Engineer: The target is a cadherin domain of human protocadherin Fat 4: SLNSYSTSLMENLPVGSTVLVFNVTDADDGINSQLTYSIASGDSLGQFTVDKNGVLKVLKALDRESQSFYNLVVQVHDLPQIPASRFTSTAQVSIILLDVNDNPPTF

The starting nanobody, numbered sequentially along its chain, is: QVQLQESGGGTVQPGGSLKLSCSAAPEIISRINSMGWFRQAPGQEREFVAGINFYGGYTYYADSVKGRFTISRDNAMNAVYLQMNSVKAEDTAVYYCAAAPAYAIPTTEGGYTYWGQGTQVTVSS

The two are predicted to dock like this:
């Protein structure tokens, strides 16, 4: 299935900060399926990671002058709970880095 | 259960102003780090309007509303506001408040976990 996400992100977000939480609404709690996430492309420097709970996080400090835009392809695989074949879904995540100086805090 | 509650919608003349409010229910406050506004005109997909990040207070706006709309929040009330100035006919829509656990400001609806039921804004002479 296709999911497309877009987000803006301050370049000064600390390592470990949550960027996006993937909402896999077709997961059936009654079947107790497990999901595995991976970043298939778009992050050649390894700036992001997706944890076992589907949380996309900052893995390395961001620098807008080095790279201001990312187009990640994230794959989601269900783990075999039923002896049927494994299913794979993809999501595209577009990330635009914001310059802290161009967007100061509001009081 | 109502987790986000919008208010302030109504009818406004072109060029006028209107302020929308959205409050987050106490049970979700510790789980959200950004809030935003989307809107949906009849026959259109829901589109991003504005968002605000709770970490640094940063804001992000759709190009169509930059310079006319301002998003802000009240930390004590866990509420966000959308000040709509210089409104145009094309701003007519149902406006939805949304909230997310992310520190980013998602600009697509799939990035948001909590949604209000919407408030109608009608720009007419």
């Amino acid at each position: 299935s296709l999911n497309s996400y877009s987000t803006s992100l301050m370049e000064n977000l600390p390592v470990g900060s949550t960027v996006l939480v993937f909402n896999v609404t077709d997961a059936d709690d009654g079947i107790n399926s497990q999901l595995t996430y991976s970043i298939a492309s778009g992050d050649s420097l390894g700036q992001f990671t997706v944890d076992k709970n589907g949380v996309l996080k900052v893995l390395k400090a961001l620098d807008r002058e080095s790279q201001s835009f990312y187009n990640l392809v994230v794959q989601v695989h269900d783990l075999p709970q039923i002896p049927a074949s494994r299913f794979t879904s993809t999501a595209q995540v577009s990330i635009i880095l914001l310059d802290v100086n161009d967007n100061p805090p509001t009081f | 259960q109502v987790q986000l509650q919008e208010s302030g919608g109504g009818t406004v003349q072109p060029g006028g102003s209107l302020k929308l409010s959205c409050s987050a229910a106490p049970e979700i406050i510790s789980r959200i780090n950004s809030m935003g506004w989307f809107r949906q005109a009849p026959g259109q997909e829901r589109e991003f309007v504005a968002g605000i990040n709770f970490y640094g207070g940063y804001t992000y706006y759709a190009d169509s509303v930059k310079g006319r709309f301002t998003i802000s929040r009240d930390n004590a009330m866990n509420a966000v506001y959308l000040q709509m100035n210089s409104v145009k006919a094309e701003d007519t829509a149902v406006y939805y408040c949304a909230a997310a656990p992310a520190y980013a400001i998602p600009t697509t609806e799939g990035g948001y976990t909590y949604w209000g039921q919407g408030t109608q804004v009608t720009v007419s002479s």

Every structure and effect on binding here is predicted computationally, not measured.

What does Y55L/Y60W do in the binder?

Analyst: The modelled interaction gets weaker. In CDR2, binder Y55 rests against target L13 and P14, and binder Y60 against target S8 and L98. Shrinking one side chain or enlarging the other might spoil the fit, but the variant has no reliable binding geometry to confirm that. The starting design remains the current lead.

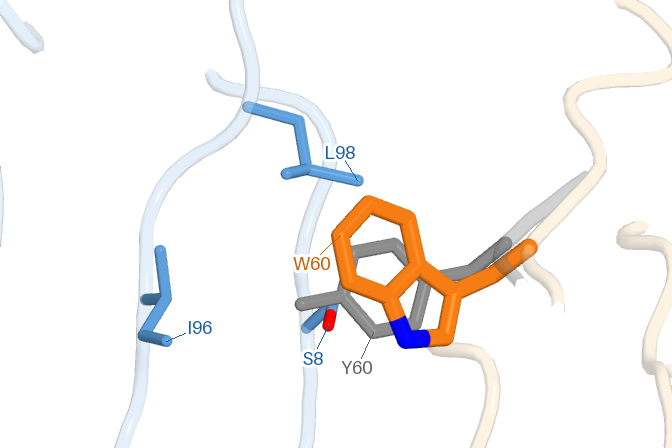
Y60W beside target S8, I96 and L98, with the old side chain gray, the new one orange and target residues blue. Throughout, dashed lines are the polar contacts of just the one model drawn; the text follows the consensus of the predictions, so the two can differ.

Engineer: What about T107S in CDR3?

Analyst: It is disfavored by the calculation. Binder T107 lies against target S6 and hydrogen-bonds to its backbone and side chain. Serine keeps the hydroxyl, yet the binder's placement becomes uncertain, suggesting that threonine's methyl group helps with packing or with keeping the backbone extended.

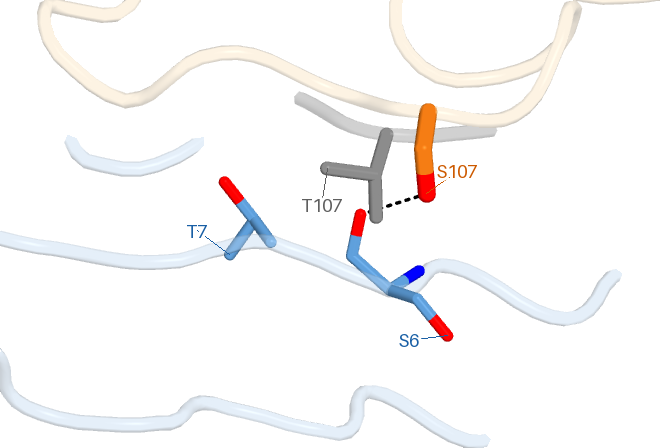
T107S near target S6 and T7.

Engineer: How does Y103H/T108Y fare?

Analyst: This variant is less likely to bind, by the model. Binder Y103 contacts target L13 and S17 and pairs with the T18 backbone, while binder T108 touches target Y5 and hydrogen-bonds to S6. The new contacts are unresolved, so neither replacement can be singled out.

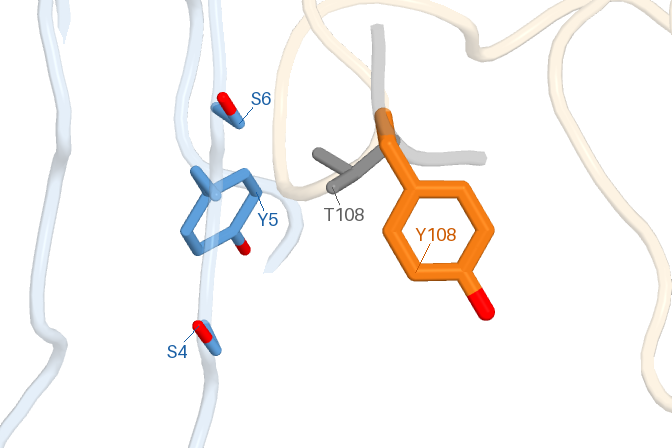
T108Y near target S4, Y5 and S6, with the variant laid onto the earlier design's pose.

Engineer: And P101K/A102V?

Analyst: That pair is expected to reduce affinity. Binder P101 sits on target V21, and binder A102 on target T18. A flexible, charged lysine may suit that nonpolar contact poorly, or valine may crowd its neighbor, though there is no dependable pose to check.

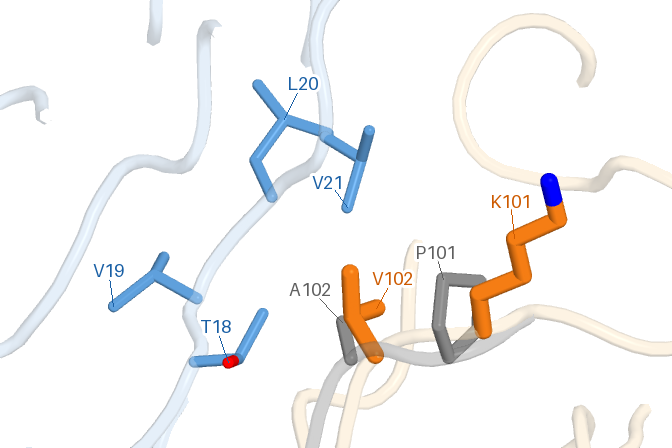
P101K/A102V alongside target T18, V19, L20 and V21.

Engineer: What happens with G110V/G111M?

Analyst: Predicted binding weakens. Both binder glycines graze target Y5, and G111 also brushes target L20. Hydrophobic side chains could in principle pack there, but the model no longer places the binder with confidence. The loop may need glycine's small size or backbone freedom.

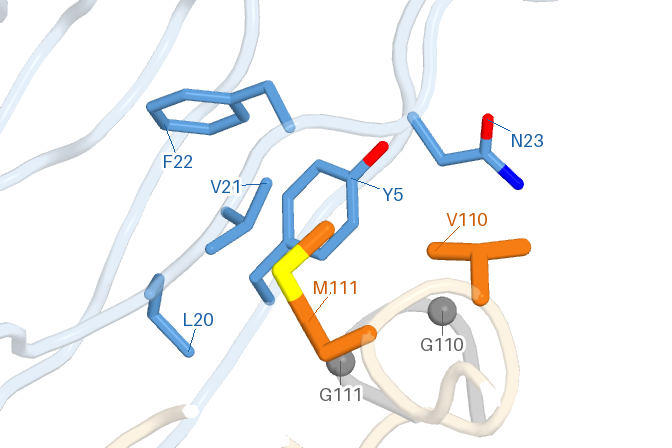
G110V/G111M with target Y5, L20 and F22.

Engineer: Back in CDR2, what does G56Y/Y58F give?

Analyst: The calculation disfavors it. Binder G56 only skims target P105, whereas binder Y58 lies against target M10, V100 and N103. The variant adds a ring at one position and removes a hydroxyl at the other, and its geometry is too uncertain to show which matters.

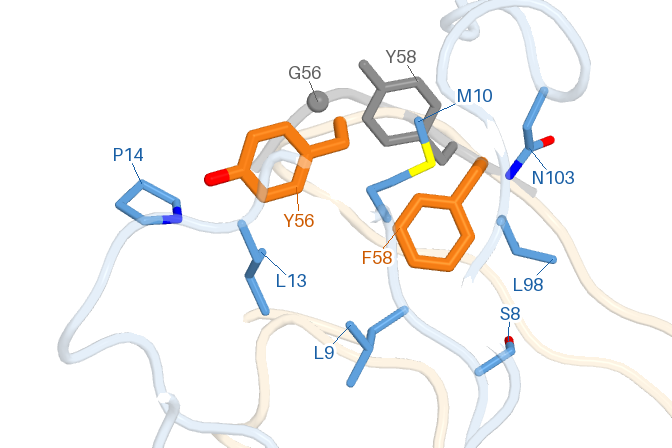
G56Y/Y58F near target M10, L13, P14 and N103.

Engineer: How about G111D alone?

Analyst: Affinity is expected to fall. Aspartate would bring a charge near target Y5 and L20 and restrict a backbone that glycine leaves flexible. Either could explain the result, but no trustworthy complex emerges.

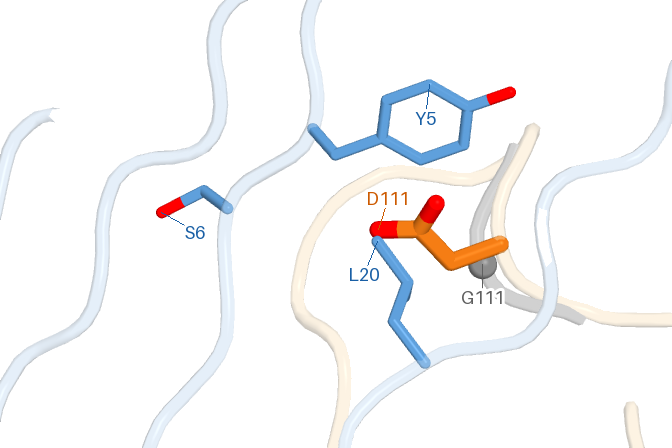
G111D near target Y5, S6 and L20, with the variant superimposed on the earlier design's pose.

Engineer: What is the prediction for G57S/Y58H?

Analyst: A weaker modelled interaction. Binder G57 lightly touches target T106, next to where binder Y58 meets target M10 and V100. A smaller, more polar histidine may cover those nonpolar residues less well, although the new contacts are unclear and serine could contribute too.

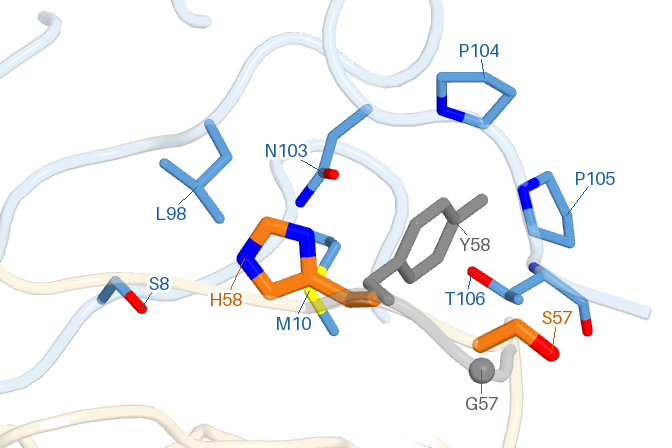
G57S/Y58H near target M10, N103, P105 and T106, with the variant overlaid on the earlier design's pose.

Engineer: And I105T/P106L?

Analyst: By the model, binding becomes less likely. The backbone of binder I105 hydrogen-bonds to target T7 and S8, and binder P106 sits loosely by target S6, T7 and L20. Losing hydrophobic bulk or proline's rigidity might unsettle this stretch, for which no firm arrangement is now predicted.

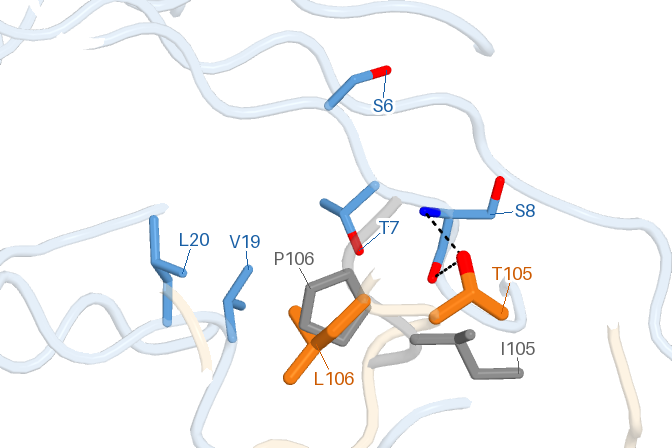
I105T/P106L beside target S6, T7, S8 and L20.

Engineer: What does Y58T/Y103S do?

Analyst: It is expected to lower affinity. Short polar side chains replace the rings that cover target M10 and V100 on one side and L13 on the other. Lost packing is a plausible cause, but the variant cannot be positioned reliably.

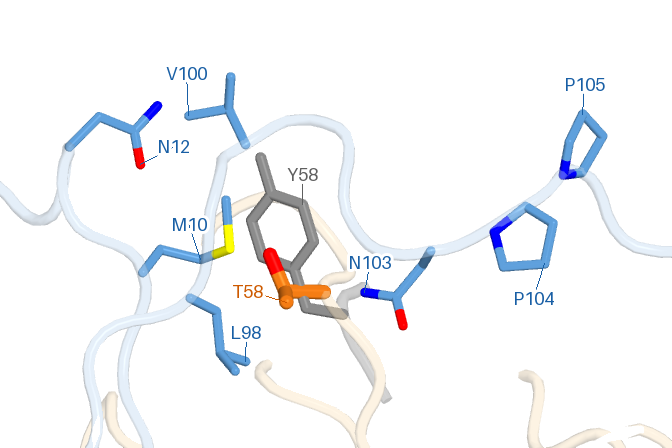
Y58T among target M10, N12, V100 and N103.

Engineer: How does G57H/P106H compare?

Analyst: The calculation ranks it below the current lead. Both original residues make only glancing contacts, binder G57 with target T106 and binder P106 with target S6, T7 and L20. Glycine and proline may matter for loop shape, though where the histidines would sit remains uncertain.

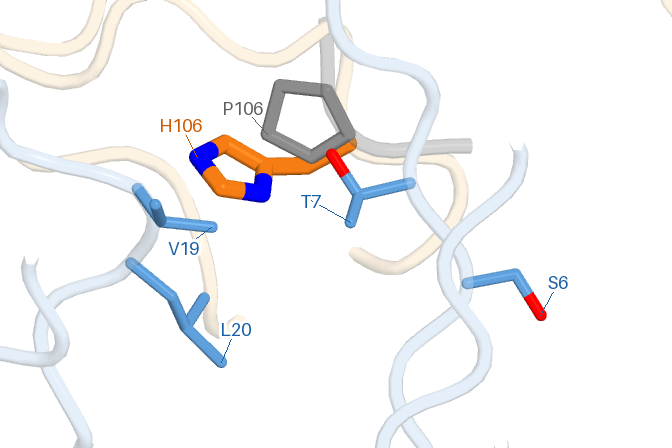
P106H near target S6, T7, V19 and L20.

Engineer: And P101L by itself?

Analyst: The modelled interaction weakens, so the starting design is still the current lead. Leucine is nonpolar enough for target V21, yet gives no convincing pose. Together with the lysine variant, this suggests that proline's compact ring or backbone constraint is what counts.

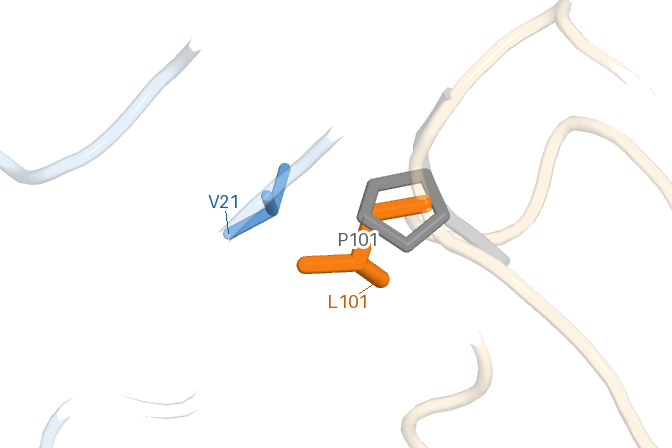
P101L next to target V21.

Engineer: What about T108N?

Analyst: The modelled interaction gets much stronger, and this variant becomes the current lead. Like threonine, binder N108 lies against target Y5 and S6 and hydrogen-bonds to the S6 backbone. It gives up the backbone-to-backbone bond there but reaches the backbone of target S4, while binder T107 gains packing against target T7. Asparagine's amide extends farther than threonine's hydroxyl, which probably suits the exposed backbone groups of this strand.

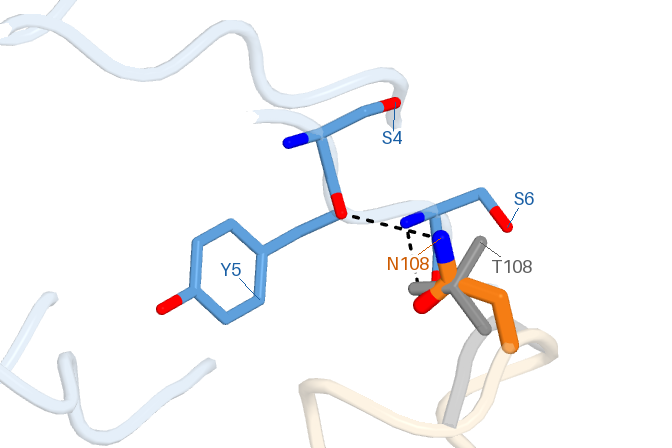
T108N beside target S4, Y5 and S6.

Engineer: With N108 in place, what does Y103E/I105F do?

Analyst: It is expected to enhance affinity, and both replacements carry forward. Binder F105 keeps backbone bonds to target T7 and S8 and now packs against S8, M10 and L98, a largely nonpolar patch suited to a ring. Binder E103 lets go of target L13, hydrogen-bonds to S17 and stays paired with the T18 backbone.

Elsewhere, binder G57 gains a backbone bond with target T106, and binder Y58 bonds to target N12 and touches target P105. Binder A104 loses its packing against target T7 and V19, and binder T107 loses a bond to the target T7 backbone. The gain cannot be assigned to either replacement alone.

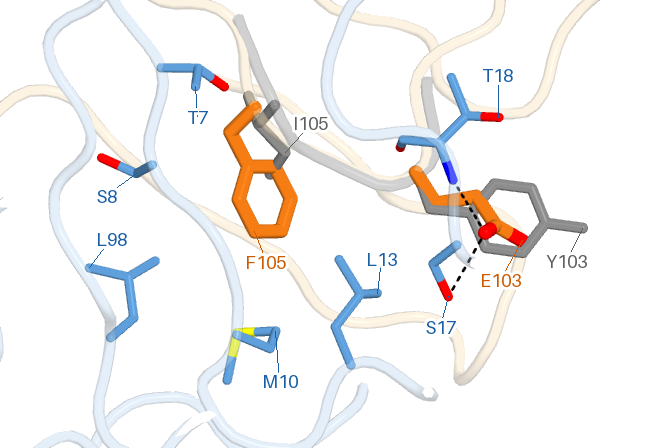
Y103E/I105F with target S8, M10, L13, S17, T18 and L98.

Engineer: How does E103Y/P106S fare from there?

Analyst: It is far less likely to bind, by the model, and the current lead stands. The restored tyrosine regains target L13 but loses the bond to S17. Binder S106, like the proline, makes only faint contact. Although binder A104 regains target V19, hydrogen bonds disappear between binder F105 and target T7, and between binder T107 and N108 and target S6. Proline may hold that segment in register, but its effect is not isolated.

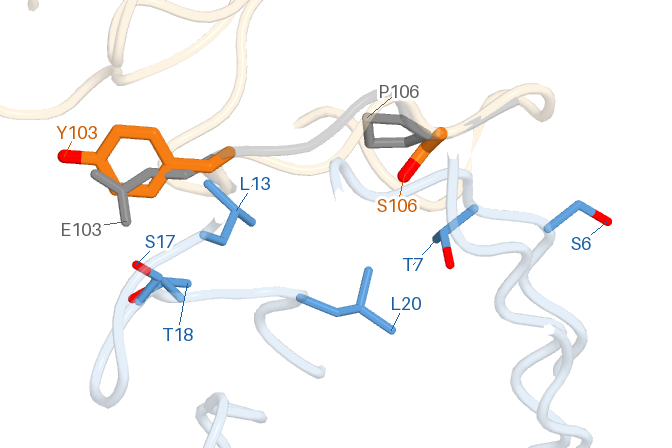
E103Y/P106S near target S6, T7, L13, S17 and L20.

Engineer: What comes of Y60F/A104T?

Analyst: The calculation favors it, making it the current lead. Binder F60 keeps tyrosine's contacts with target S8 and L98. Where alanine made little contact, binder T104 hydrogen-bonds to target T7 and the V19 backbone and packs against L9 and V19. Its hydroxyl and methyl seem well matched to this mixed surface, although F60 may share the credit. Binder P106 also settles onto target L20, while binder E103 loses its bond to target S17, which therefore looks dispensable.

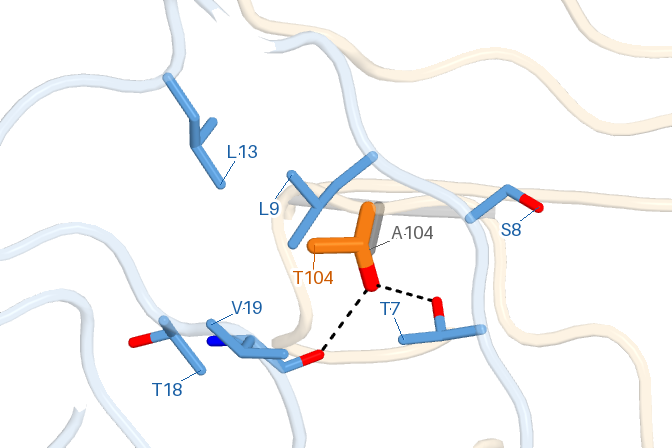
A104T among target T7, L9, T18 and V19.

Engineer: And T104S/G111I?

Analyst: Predicted affinity drops sharply, so neither replacement is kept. Binder S104 retains threonine's hydrogen bonds but packs against target T7 instead of L9 and V19. Binder I111 gains contact with target Y5 and L20, and binder E103 with target L13. Meanwhile, binder F60 loses target S8, binder P106 loses target L20, and binder T107 loses a bond to the target S6 backbone. The missing methyl may loosen the fit, or isoleucine may displace the loop, consistent with the other variants at binder position 111.

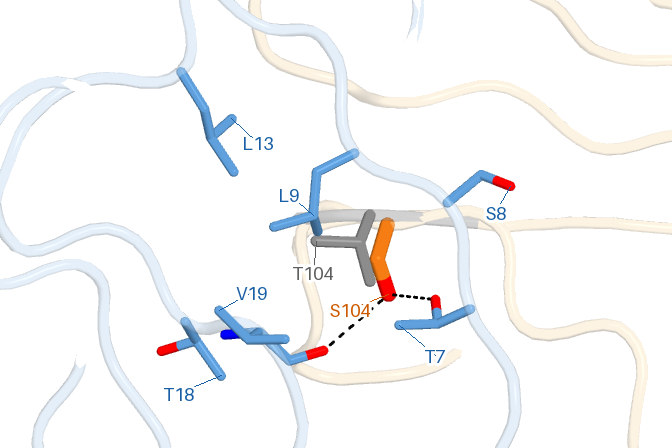
T104S among target T7, L9, T18 and V19.

Engineer: Which design comes out best overall?

Analyst: The one carrying Y60F/Y103E/A104T/I105F/T108N. Its interface is confidently predicted, and its modelled interaction is far stronger than the starting design's.

Its sequence is: QVQLQESGGGTVQPGGSLKLSCSAAPEIISRINSMGWFRQAPGQEREFVAGINFYGGYTFYADSVKGRFTISRDNAMNAVYLQMNSVKAEDTAVYYCAAAPAETFPTNEGGYTYWGQGTQVTVSS

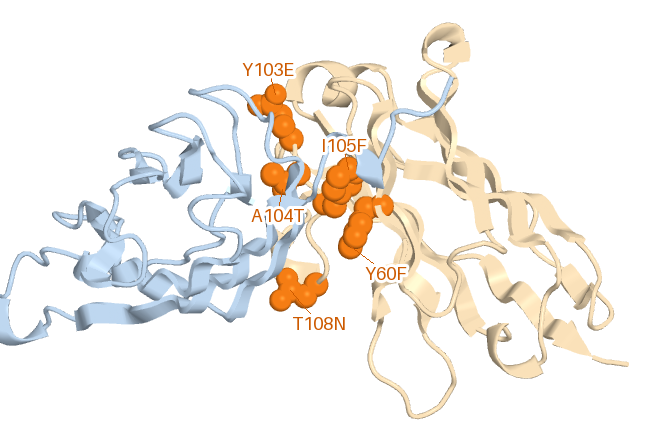
The whole final complex, with the target pale blue, the binder pale orange and side chains that differ from the start as orange spheres.

Engineer: What does this target want from a binder?

Analyst: The predictions favor a CDR3 that hydrogen-bonds along the target strand from S4 to S8 and also reaches T18 to V21. The clearest preferences, from single replacements in the binder, are asparagine at 108 for the target backbone, threonine over serine at 107, and proline over leucine at 101.

Paired replacements suggest threonine at binder 104, for both hydrogen bonding and packing, and phenylalanine at 105, against target M10 and L98. Binder 103 pairs with target T18 through its backbone and accommodates glutamate. In CDR2, the favored design has aromatic rings at 58 and 60, over target M10, V100 and L98, and glycine at 57, paired with target T106.

The calculations argue against replacing binder P106 or G111, or shrinking Y58 or T104, though only G111 is also changed alone. Extra hydrophobic contact is not favored when it comes at the cost of existing packing and hydrogen bonds along the strand.